The target is a phage ABA sandwich domain-containing protein from Paenibacillus.

Target sequence: MRAKKMTDQYLTSKLADLMGFEYFEQKAPPHNFVIKREDGSSDWFIPCSEYNHVKESEDKALDVDQIGYLAHLTYATGHSYHEGLTYDTAEAMLRATPRQRAEAAYMTLKGAQS

Starting minibinder sequence: MKRYGIRLTPADIEIFVRLLKAYPRYEAGGLSPEEFIERAIEAIEEVRDENDDVSEEAIEFVLELVEDVFRRN

The predicted pose of the binder on its target:
């Protein structure tokens, strides 16, 4: 399933899985995800709305497959990855929302699984 | 207006990646267009300090890109 068609909640859960996070979803609205760190601390994980939360996933995706991440990010912004790095596609990637970055990170990390 | 694709070295791509990671944090913090241009120049300089394969075409592309972003604000 392509990330662009996922709900925020579903994409968040799938991205958390790919990041290897231990997490739970709050039962009460707004049903935010909470991740548990290895040091015992907990953090909110709202990658579709908060850049600071998606940054870790973006960093990992870039580390795993830099070119693949950029291609997926281009697609997430509504461009074709065949356009390459033009002023239009580059600007779209710079302005990409947390949701669009989460989509690209998911597709990149999913593609890296065997 | 025609924009061209450039042949990017790994160092050229690294410059763009640094801008990509920095832009939303600075935009959210109220970063001015002028300050974003300064960050782009810093990224170019930092990558050039560690790499000798940064192309002049990529430097021109990055600076023109940043100017286009400023124009759209």
């Amino acid at each position: 399933m392509r990330a662009k068609k996922m709900t925020d909640q579903y994409l968040t859960s799938k991205l958390a899985d790919l990041m290897g996070f231990e997490y739970f979803e709050q039962k009460a609205p707004p049903h935010n995800f909470v991740i548990k760190r290895e040091d015992g601390s907990s953090d909110w994980f709202i990658p579709c709305s908060e850049y600071n939360h998606v940054k870790e996933s973006e960093d990992k995706a870039l580390d795993v497959d830099q070119i693949g991440y950029l291609a997926h990010l281009t697609y997430a912004t509504g461009h074709s990855y065949h356009e390459g790095l033009t002023y239009d596609t580059a600007e779209a990637m710079l302005r990409a929302t947390p949701r669009q970055r989460a989509e690209a990170a998911y597709m990149t990390l999913k593609g890296a699984q065997s | 207006m025609k924009r061209y694709g450039i042949r990017l070295t790994p160092a050229d791509i690294e410059i763009f990646v640094r801008l990509l990671k920095a832009y939303p944090r600075y935009e959210a913090g109220g970063l001015s267009p002028e300050e974003f241009i300064e960050r782009a120049i810093e990224a170019i300089e930092e990558v050039r300090d560690e790499n000798d394969d940064v192309s002049e075409e990529a430097i021109e592309f990055v600076l023109e890109l940043v100017e286009d972003v400023f124009r759209r604000n």

All structures and effects on binding described here are computed predictions, and none has been measured.

## Round 1

With L8W + L20Q, the design comes out behind the starting binder in the prediction. Binder Leu8, in a loop, rests on target Leu85, while the larger tryptophan also reaches Leu70, Tyr81, Gly84 and Met93. In helix 1, binder Leu20 sits against target Leu73, Met93 and Leu94; glutamine gives up that packing and hydrogen-bonds to the Met93 backbone. The pose shifts and helix 3 loses contacts. A polar amide probably suits this hydrophobic patch poorly, though either substitution could be responsible.

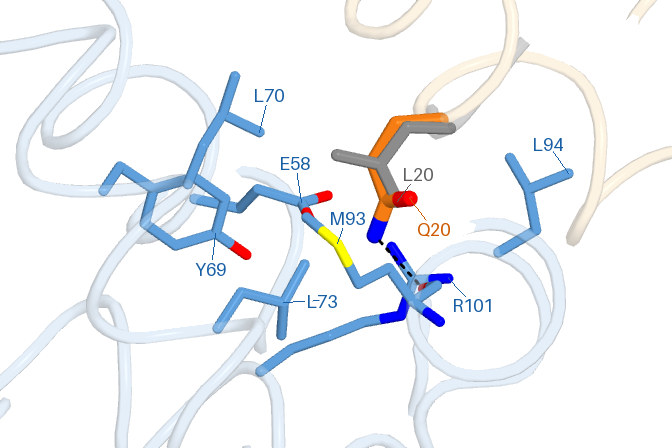
L20Q near target Leu73, Met93 and Leu94, with the old side chain in gray, the new one in orange and target residues in blue. Each close-up shows one of several predicted models, with close polar atoms joined by dashes; the text counts only contacts that most of the models share.

## Round 2

F61S reduces predicted binding. Phe61, in the binder's helix 3, covers target Leu85, Thr86, Tyr87 and Ala90, whereas serine makes no lasting contact. The hydrogen bond from binder Tyr23 to target Arg95 also goes. Serine is likely too small and polar to replace the ring's broad nonpolar face.

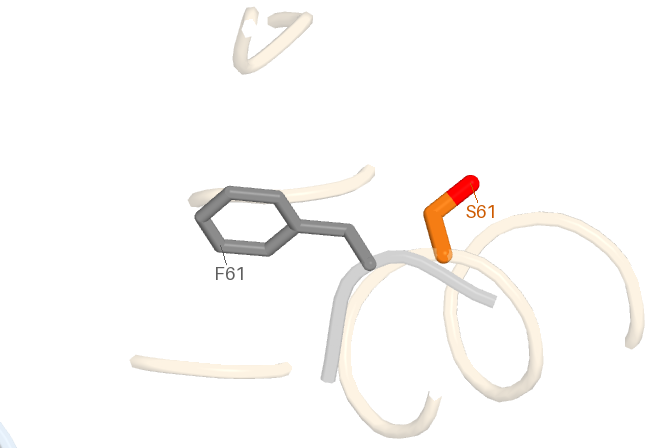
F61S, with the old binder laid onto the new pose and no target residue close enough to be drawn.

## Round 3

F16G + R72L comes out far behind in the prediction. The model cannot place this variant reliably, so only the old contacts are informative. Binder Phe16, in helix 1, nestles among target Leu70, Leu85, Ala90, Met93 and Leu94, and binder Arg72 forms a salt bridge with target Glu91. Glycine removes the ring and tends to destabilize helices, while leucine removes the charge. Both losses may contribute.

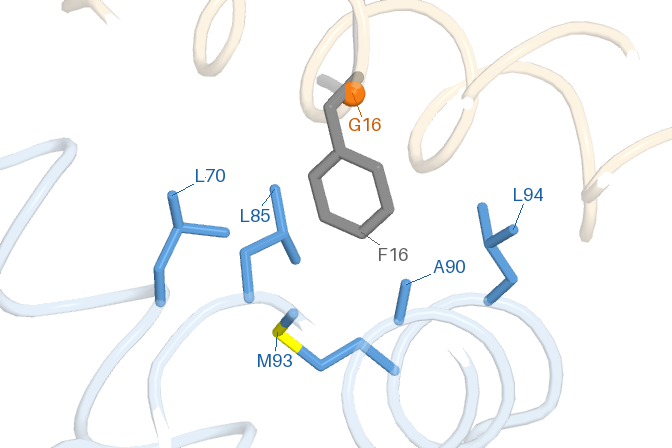
F16G with target Leu70, Leu85, Ala90, Met93 and Leu94.

## Round 4

After K2R + V69T, predicted binding is essentially unchanged, and the starting design remains the running best. Binder Lys2 has no consistent contact, but arginine there leans on target Tyr87. In helix 3, binder Val69 lies against target Glu91, and the similarly shaped threonine only grazes Glu91, Leu94 and Arg95. Both changes may be minor, or a small gain may offset a small loss.

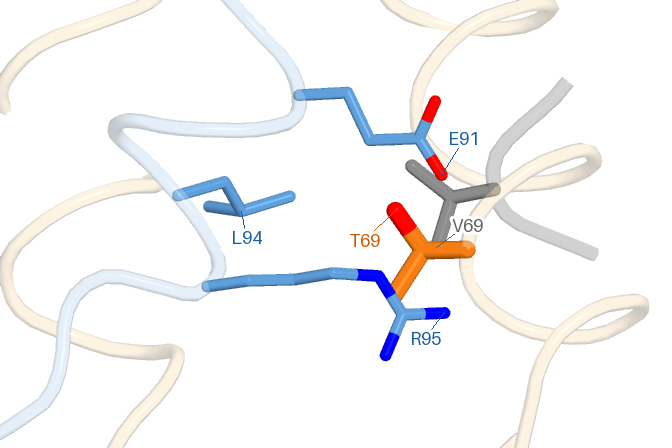
V69T with target Glu91, Leu94 and Arg95.

## Round 5

Predicted binding is greatly reduced by L19Y + Y23Q, and no dependable pose emerges. Both positions are in the binder's helix 1. Leu19 only brushes target Leu94, whereas Tyr23 lies against target Leu94 and Arg95 and hydrogen-bonds to the latter. Glutamine can form hydrogen bonds but lacks the ring's packing surface, and tyrosine at 19 may crowd its neighbours. The two effects cannot be separated.

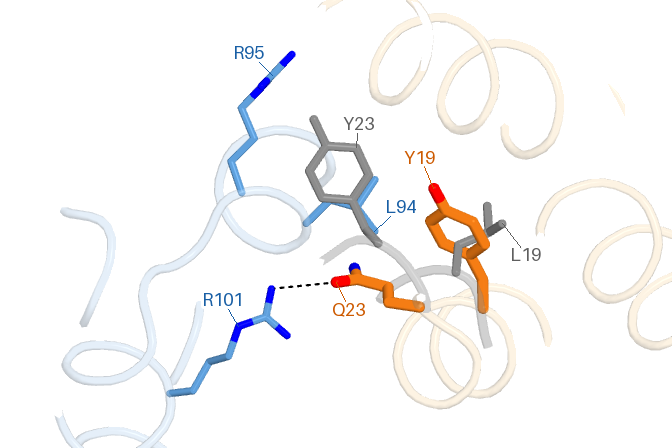
Y23Q and L19Y with target Leu94, Arg95 and Arg101.

## Round 6

The prediction puts F16Y + R72H behind the running best. Tyrosine at binder position 16 keeps most of the phenylalanine's packing and hydrogen-bonds to the backbone of target Ala90, but loses Leu70. Histidine at 72, shorter than arginine and mostly uncharged, loses the salt bridge to target Glu91 and only skims Arg95. The new hydrogen bond apparently does not make up for these losses.

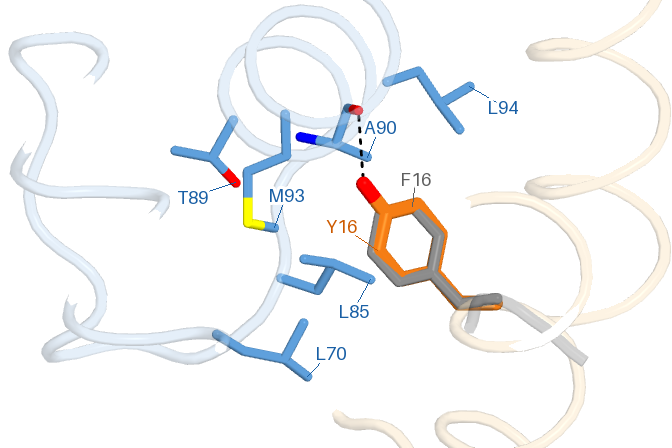
F16Y with target Leu70, Leu85, Ala90, Met93 and Leu94.

## Round 7

R3E leaves predicted binding about the same and is not kept. Binder Arg3, in the N-terminal loop, makes only glancing contact with target Asp88, and glutamate has no persistent partner. Binder Leu65 also loses touch with target Tyr87. Since even a charge reversal is tolerated, position 3 seems to contribute little in this pose.

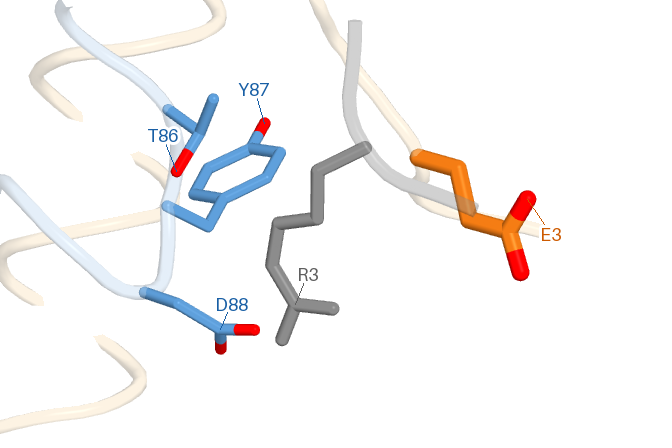
R3E with target Thr86, Tyr87 and Asp88.

## Round 8

L20K on its own falls far behind in the prediction, with no trustworthy pose. Binder Leu20 fits against target Leu73, Met93 and Leu94, and its backbone hydrogen-bonds to Arg101. Lysine would bring a positive charge into that hydrophobic patch and near the arginine, which is likely costly on both counts. This also supports suspecting the glutamine in round 1.

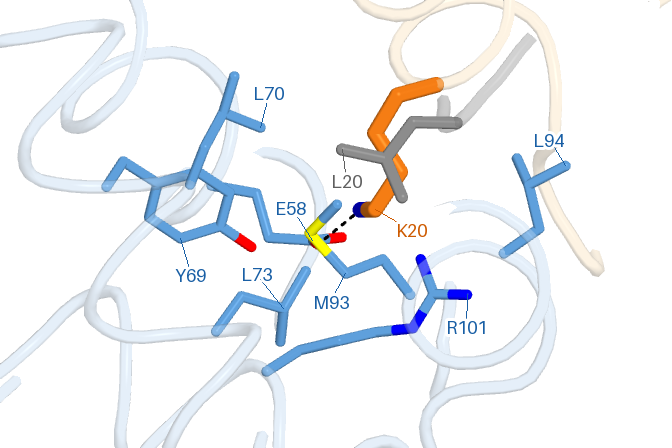
L20K with target Leu73, Met93, Leu94 and Arg101.

## Round 9

F16Y, this time alone, reduces predicted binding. The binder's tyrosine hydrogen-bonds to the backbone of target Ala90 and Leu94, but no longer packs against Leu70 or Leu94. Binder Pro24 and Leu65 also lose contact with target Arg101 and Tyr87, respectively. The hydroxyl seems to unsettle the ring in its nonpolar pocket, so the round 6 result need not have depended on R72H.

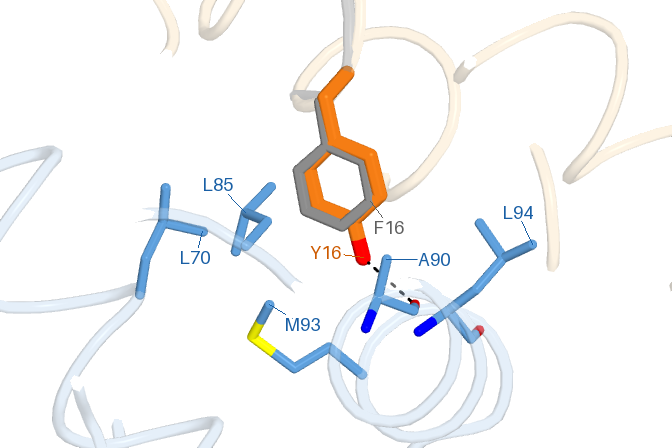
F16Y with target Leu70, Leu85, Ala90, Met93 and Leu94.

## Round 10

With L65S, predicted binding is sharply reduced and the binder's placement becomes uncertain. Leu65, a turn along the binder's helix 3 from Phe61, fits against target Tyr87, Ala90, Glu91 and Leu94. As at position 61, serine probably leaves a gap where a nonpolar side chain joined this helix to the target.

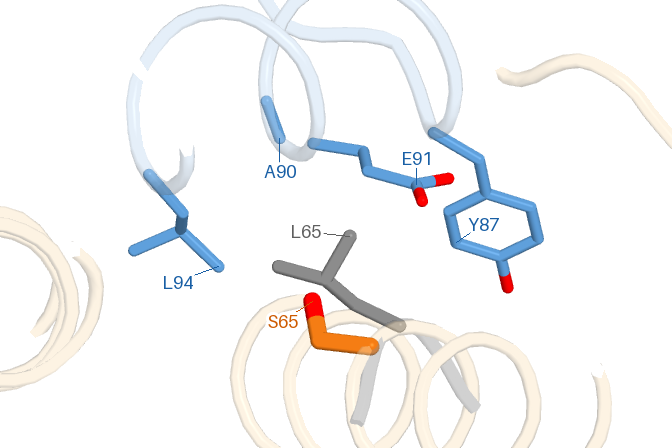
L65S, with the variant laid onto the earlier design's pose, beside target Tyr87, Ala90, Glu91 and Leu94.

## Round 11

V17W + L19W trails the running best by a wide margin in the prediction. Binder Val17 sits against target Leu62 and Gln66, while binder Leu19 hardly reaches target Leu94. The variant has no reliable pose, so its new contacts are unknown. Two tryptophans may be more bulk than this stretch of helix 1 can accommodate, but neither can be singled out.

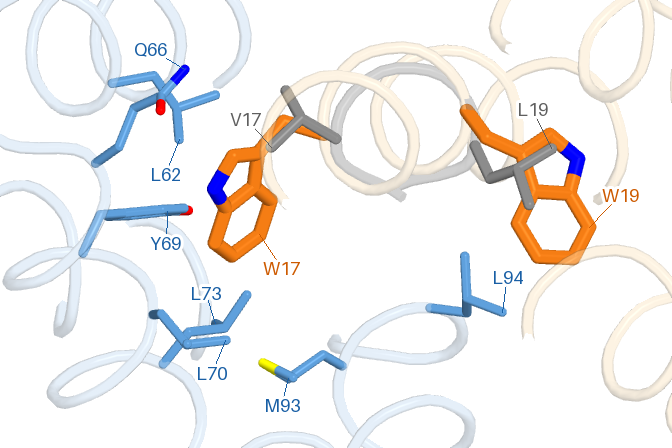
V17W and L19W with target Leu62, Gln66, Leu70 and Leu94.

## Round 12

Y4K comes out far ahead in the prediction and becomes the running best. Binder Tyr4, in the N-terminal loop, has no stable contact, and lysine only just reaches target Asp88. The larger changes are nearby, as the pose shifts. Binder Ile6 now packs against target Tyr87 and forms a backbone-to-backbone hydrogen bond with it, and binder Arg7 hydrogen-bonds to the backbone of target Glu83. Binder Phe61 and Leu65 give up some packing.

The lysine's own contact seems too slight to explain the gain. Attraction to Asp88, or removal of the ring, may let the loop settle along the target's backbone.

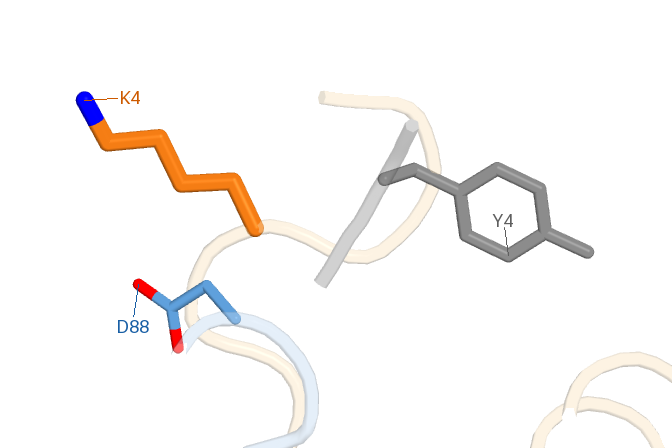
Y4K beside target Asp88, with the old binder laid onto the new pose.

## Round 13

Against the new running best, K4Q + L19F greatly reduces predicted binding and leaves the pose unresolved. Glutamine removes the binder's positive charge near target Asp88, and phenylalanine enlarges a side chain that only brushed target Leu94. Such light contacts do not explain so large a drop. Every aromatic tried at position 19 has coincided with an uncertain pose, though always alongside another substitution.

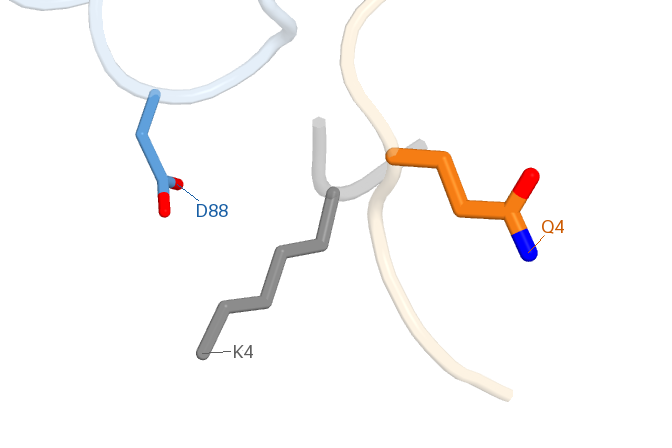
K4Q with target Asp88.

## Round 14

R7H + E14H comes out behind in the prediction. Binder Arg7 holds target Glu83 through packing, a salt bridge and a hydrogen bond to its backbone, while histidine only grazes Glu83 and Gly84. At binder position 14, both glutamate and histidine touch target Gln66 lightly. The pose shifts, binder Ile6 trades its backbone pairing with target Tyr87 for one with Leu85, and binder Leu8 loses its own pairing with Leu85. Losing the arginine plausibly lets the loop slip, although R7H is not tested alone.

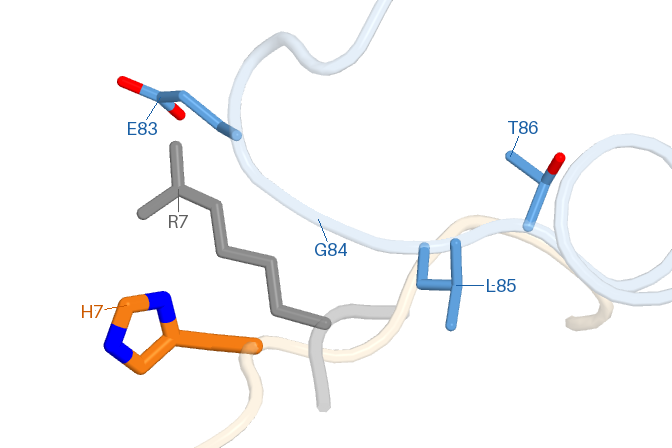
R7H with target Glu83, Gly84, Leu85 and Thr86.

## Round 15

A28G puts the design far behind in the prediction. Neither alanine nor glycine at this position in the binder's helix 1 keeps a contact with the target, so direct contacts offer no explanation. Some packing is gained elsewhere, but binder Ile6 loses its hold on target Tyr87, and binder Arg7 loses its salt bridge to target Glu83. Glycine may loosen the helix and alter how the whole binder sits.

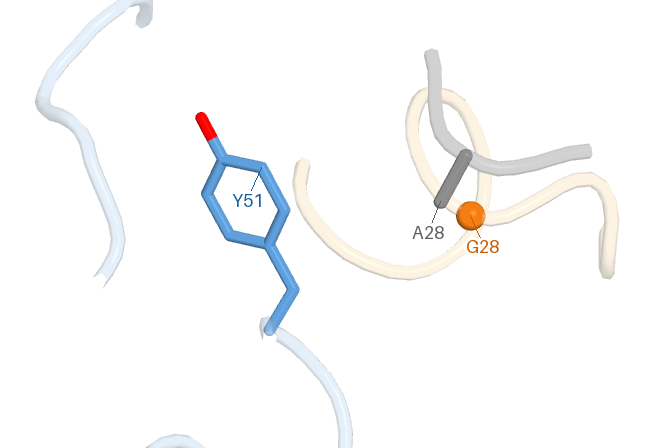
A28G with target Tyr51.

## Round 16

Predicted binding is improved by I6V + P24V, and both substitutions join Y4K in the running best. Valine at binder position 6 keeps the isoleucine's packing and backbone hydrogen bond with target Tyr87. In helix 1, valine at 24 retains the proline's contacts with target Tyr51 and Arg101 and adds Lys55.

Elsewhere, binder Glu14 gains a hydrogen bond to target Gln66, binder Arg25 a salt bridge to target Asp59, and binder Glu27 packing on target Tyr51. Binder Leu20 and Phe61 lose some contacts. Replacing proline restores a backbone NH and may help the helix lie along the target, but the gain belongs to the pair.

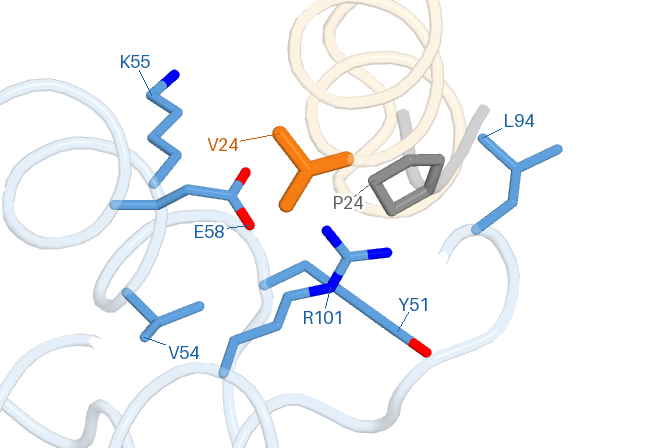
P24V with target Tyr51, Lys55 and Arg101.

## Round 17

With K4M + L8K, predicted binding is strongly reduced. Methionine at binder position 4 loses the lysine's light touch on target Asp88. Binder Leu8 packs along target Leu85, Thr86 and Tyr87 and pairs with the Leu85 backbone, whereas lysine keeps only the packing on Leu85. Hydrogen bonds from binder Gly5, Val6 and Arg7 to the target also vanish. The loop appears to peel away, which could reflect the charge removed at 4, the charge added at 8, or both.

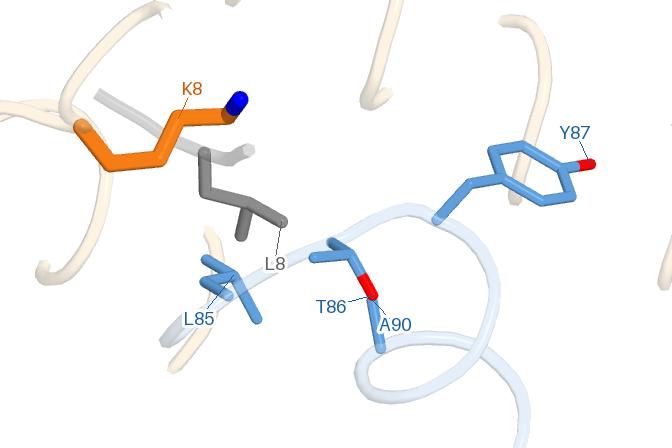
L8K with target Leu85, Thr86, Tyr87 and Ala90.

## Round 18

L20S + R25M lands far behind the running best in the prediction. Serine at binder position 20 hydrogen-bonds to target Arg101 but abandons the leucine's packing on Leu73 and Leu94. Methionine at 25 rests on target Lys55 and cannot keep the arginine's salt bridge to Asp59. Binder Val17 also loses target Leu70. The result fits the other polar replacements of Leu20, though the lost salt bridge may matter too.

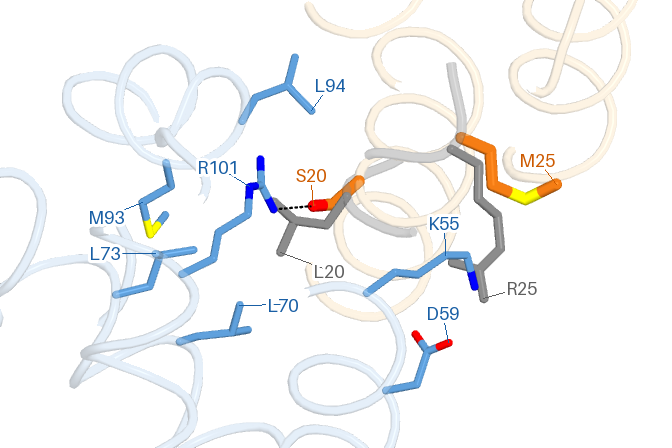
L20S and R25M with target Lys55, Asp59, Leu73, Leu94 and Arg101.

## The final design

The best design overall comes from round 16 and carries Y4K + I6V + P24V. Its predicted binding is greatly improved over the start, and its interface is modelled with confidence.

Final sequence: MKRKGVRLTPADIEIFVRLLKAYVRYEAGGLSPEEFIERAIEAIEEVRDENDDVSEEAIEFVLELVEDVFRRN

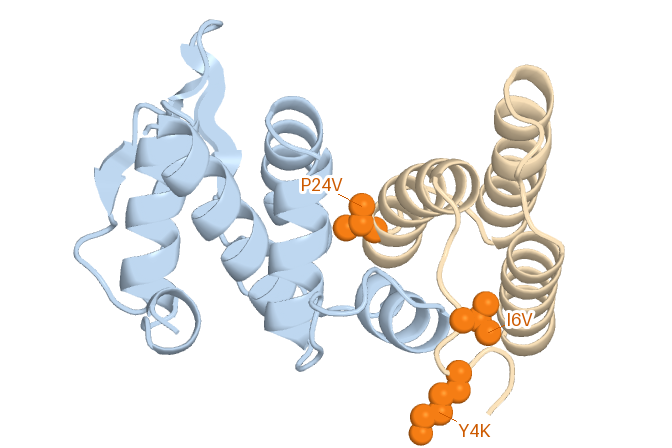
The whole final complex, with the target in pale blue, the binder in pale orange and side chains that differ from the start as orange spheres.

## What the target wants from a binder

The predictions favor nonpolar side chains over the patch formed by target Leu70, Leu73, Leu85, Ala90, Met93 and Leu94, and along the neighbouring Tyr87. Binder Phe16, Leu20, Phe61 and Leu65 supply them. In single substitutions on the starting design, tyrosine at 16, lysine at 20 and serine at 61 or 65 each reduce predicted binding.

They also favor an N-terminal loop that pairs with the backbone of target Leu85 and Tyr87. This arrangement appears with lysine at binder position 4, near target Asp88. It uses valine or isoleucine at 6, arginine at 7 beside target Glu83, and leucine at 8.

Along the binder's helix 1, the favored design has compact valines at 17 and 24, Tyr23 against target Leu94 and Arg95, Arg25 paired with target Asp59, and Glu14 hydrogen-bonded to target Gln66. None of these is tested in isolation.

The predictions argue against glycine at binder position 28 and against trading hydrophobic packing for a hydrogen bond. Aromatics at 19 and tryptophan at 17 also look risky, though that evidence comes only from paired substitutions.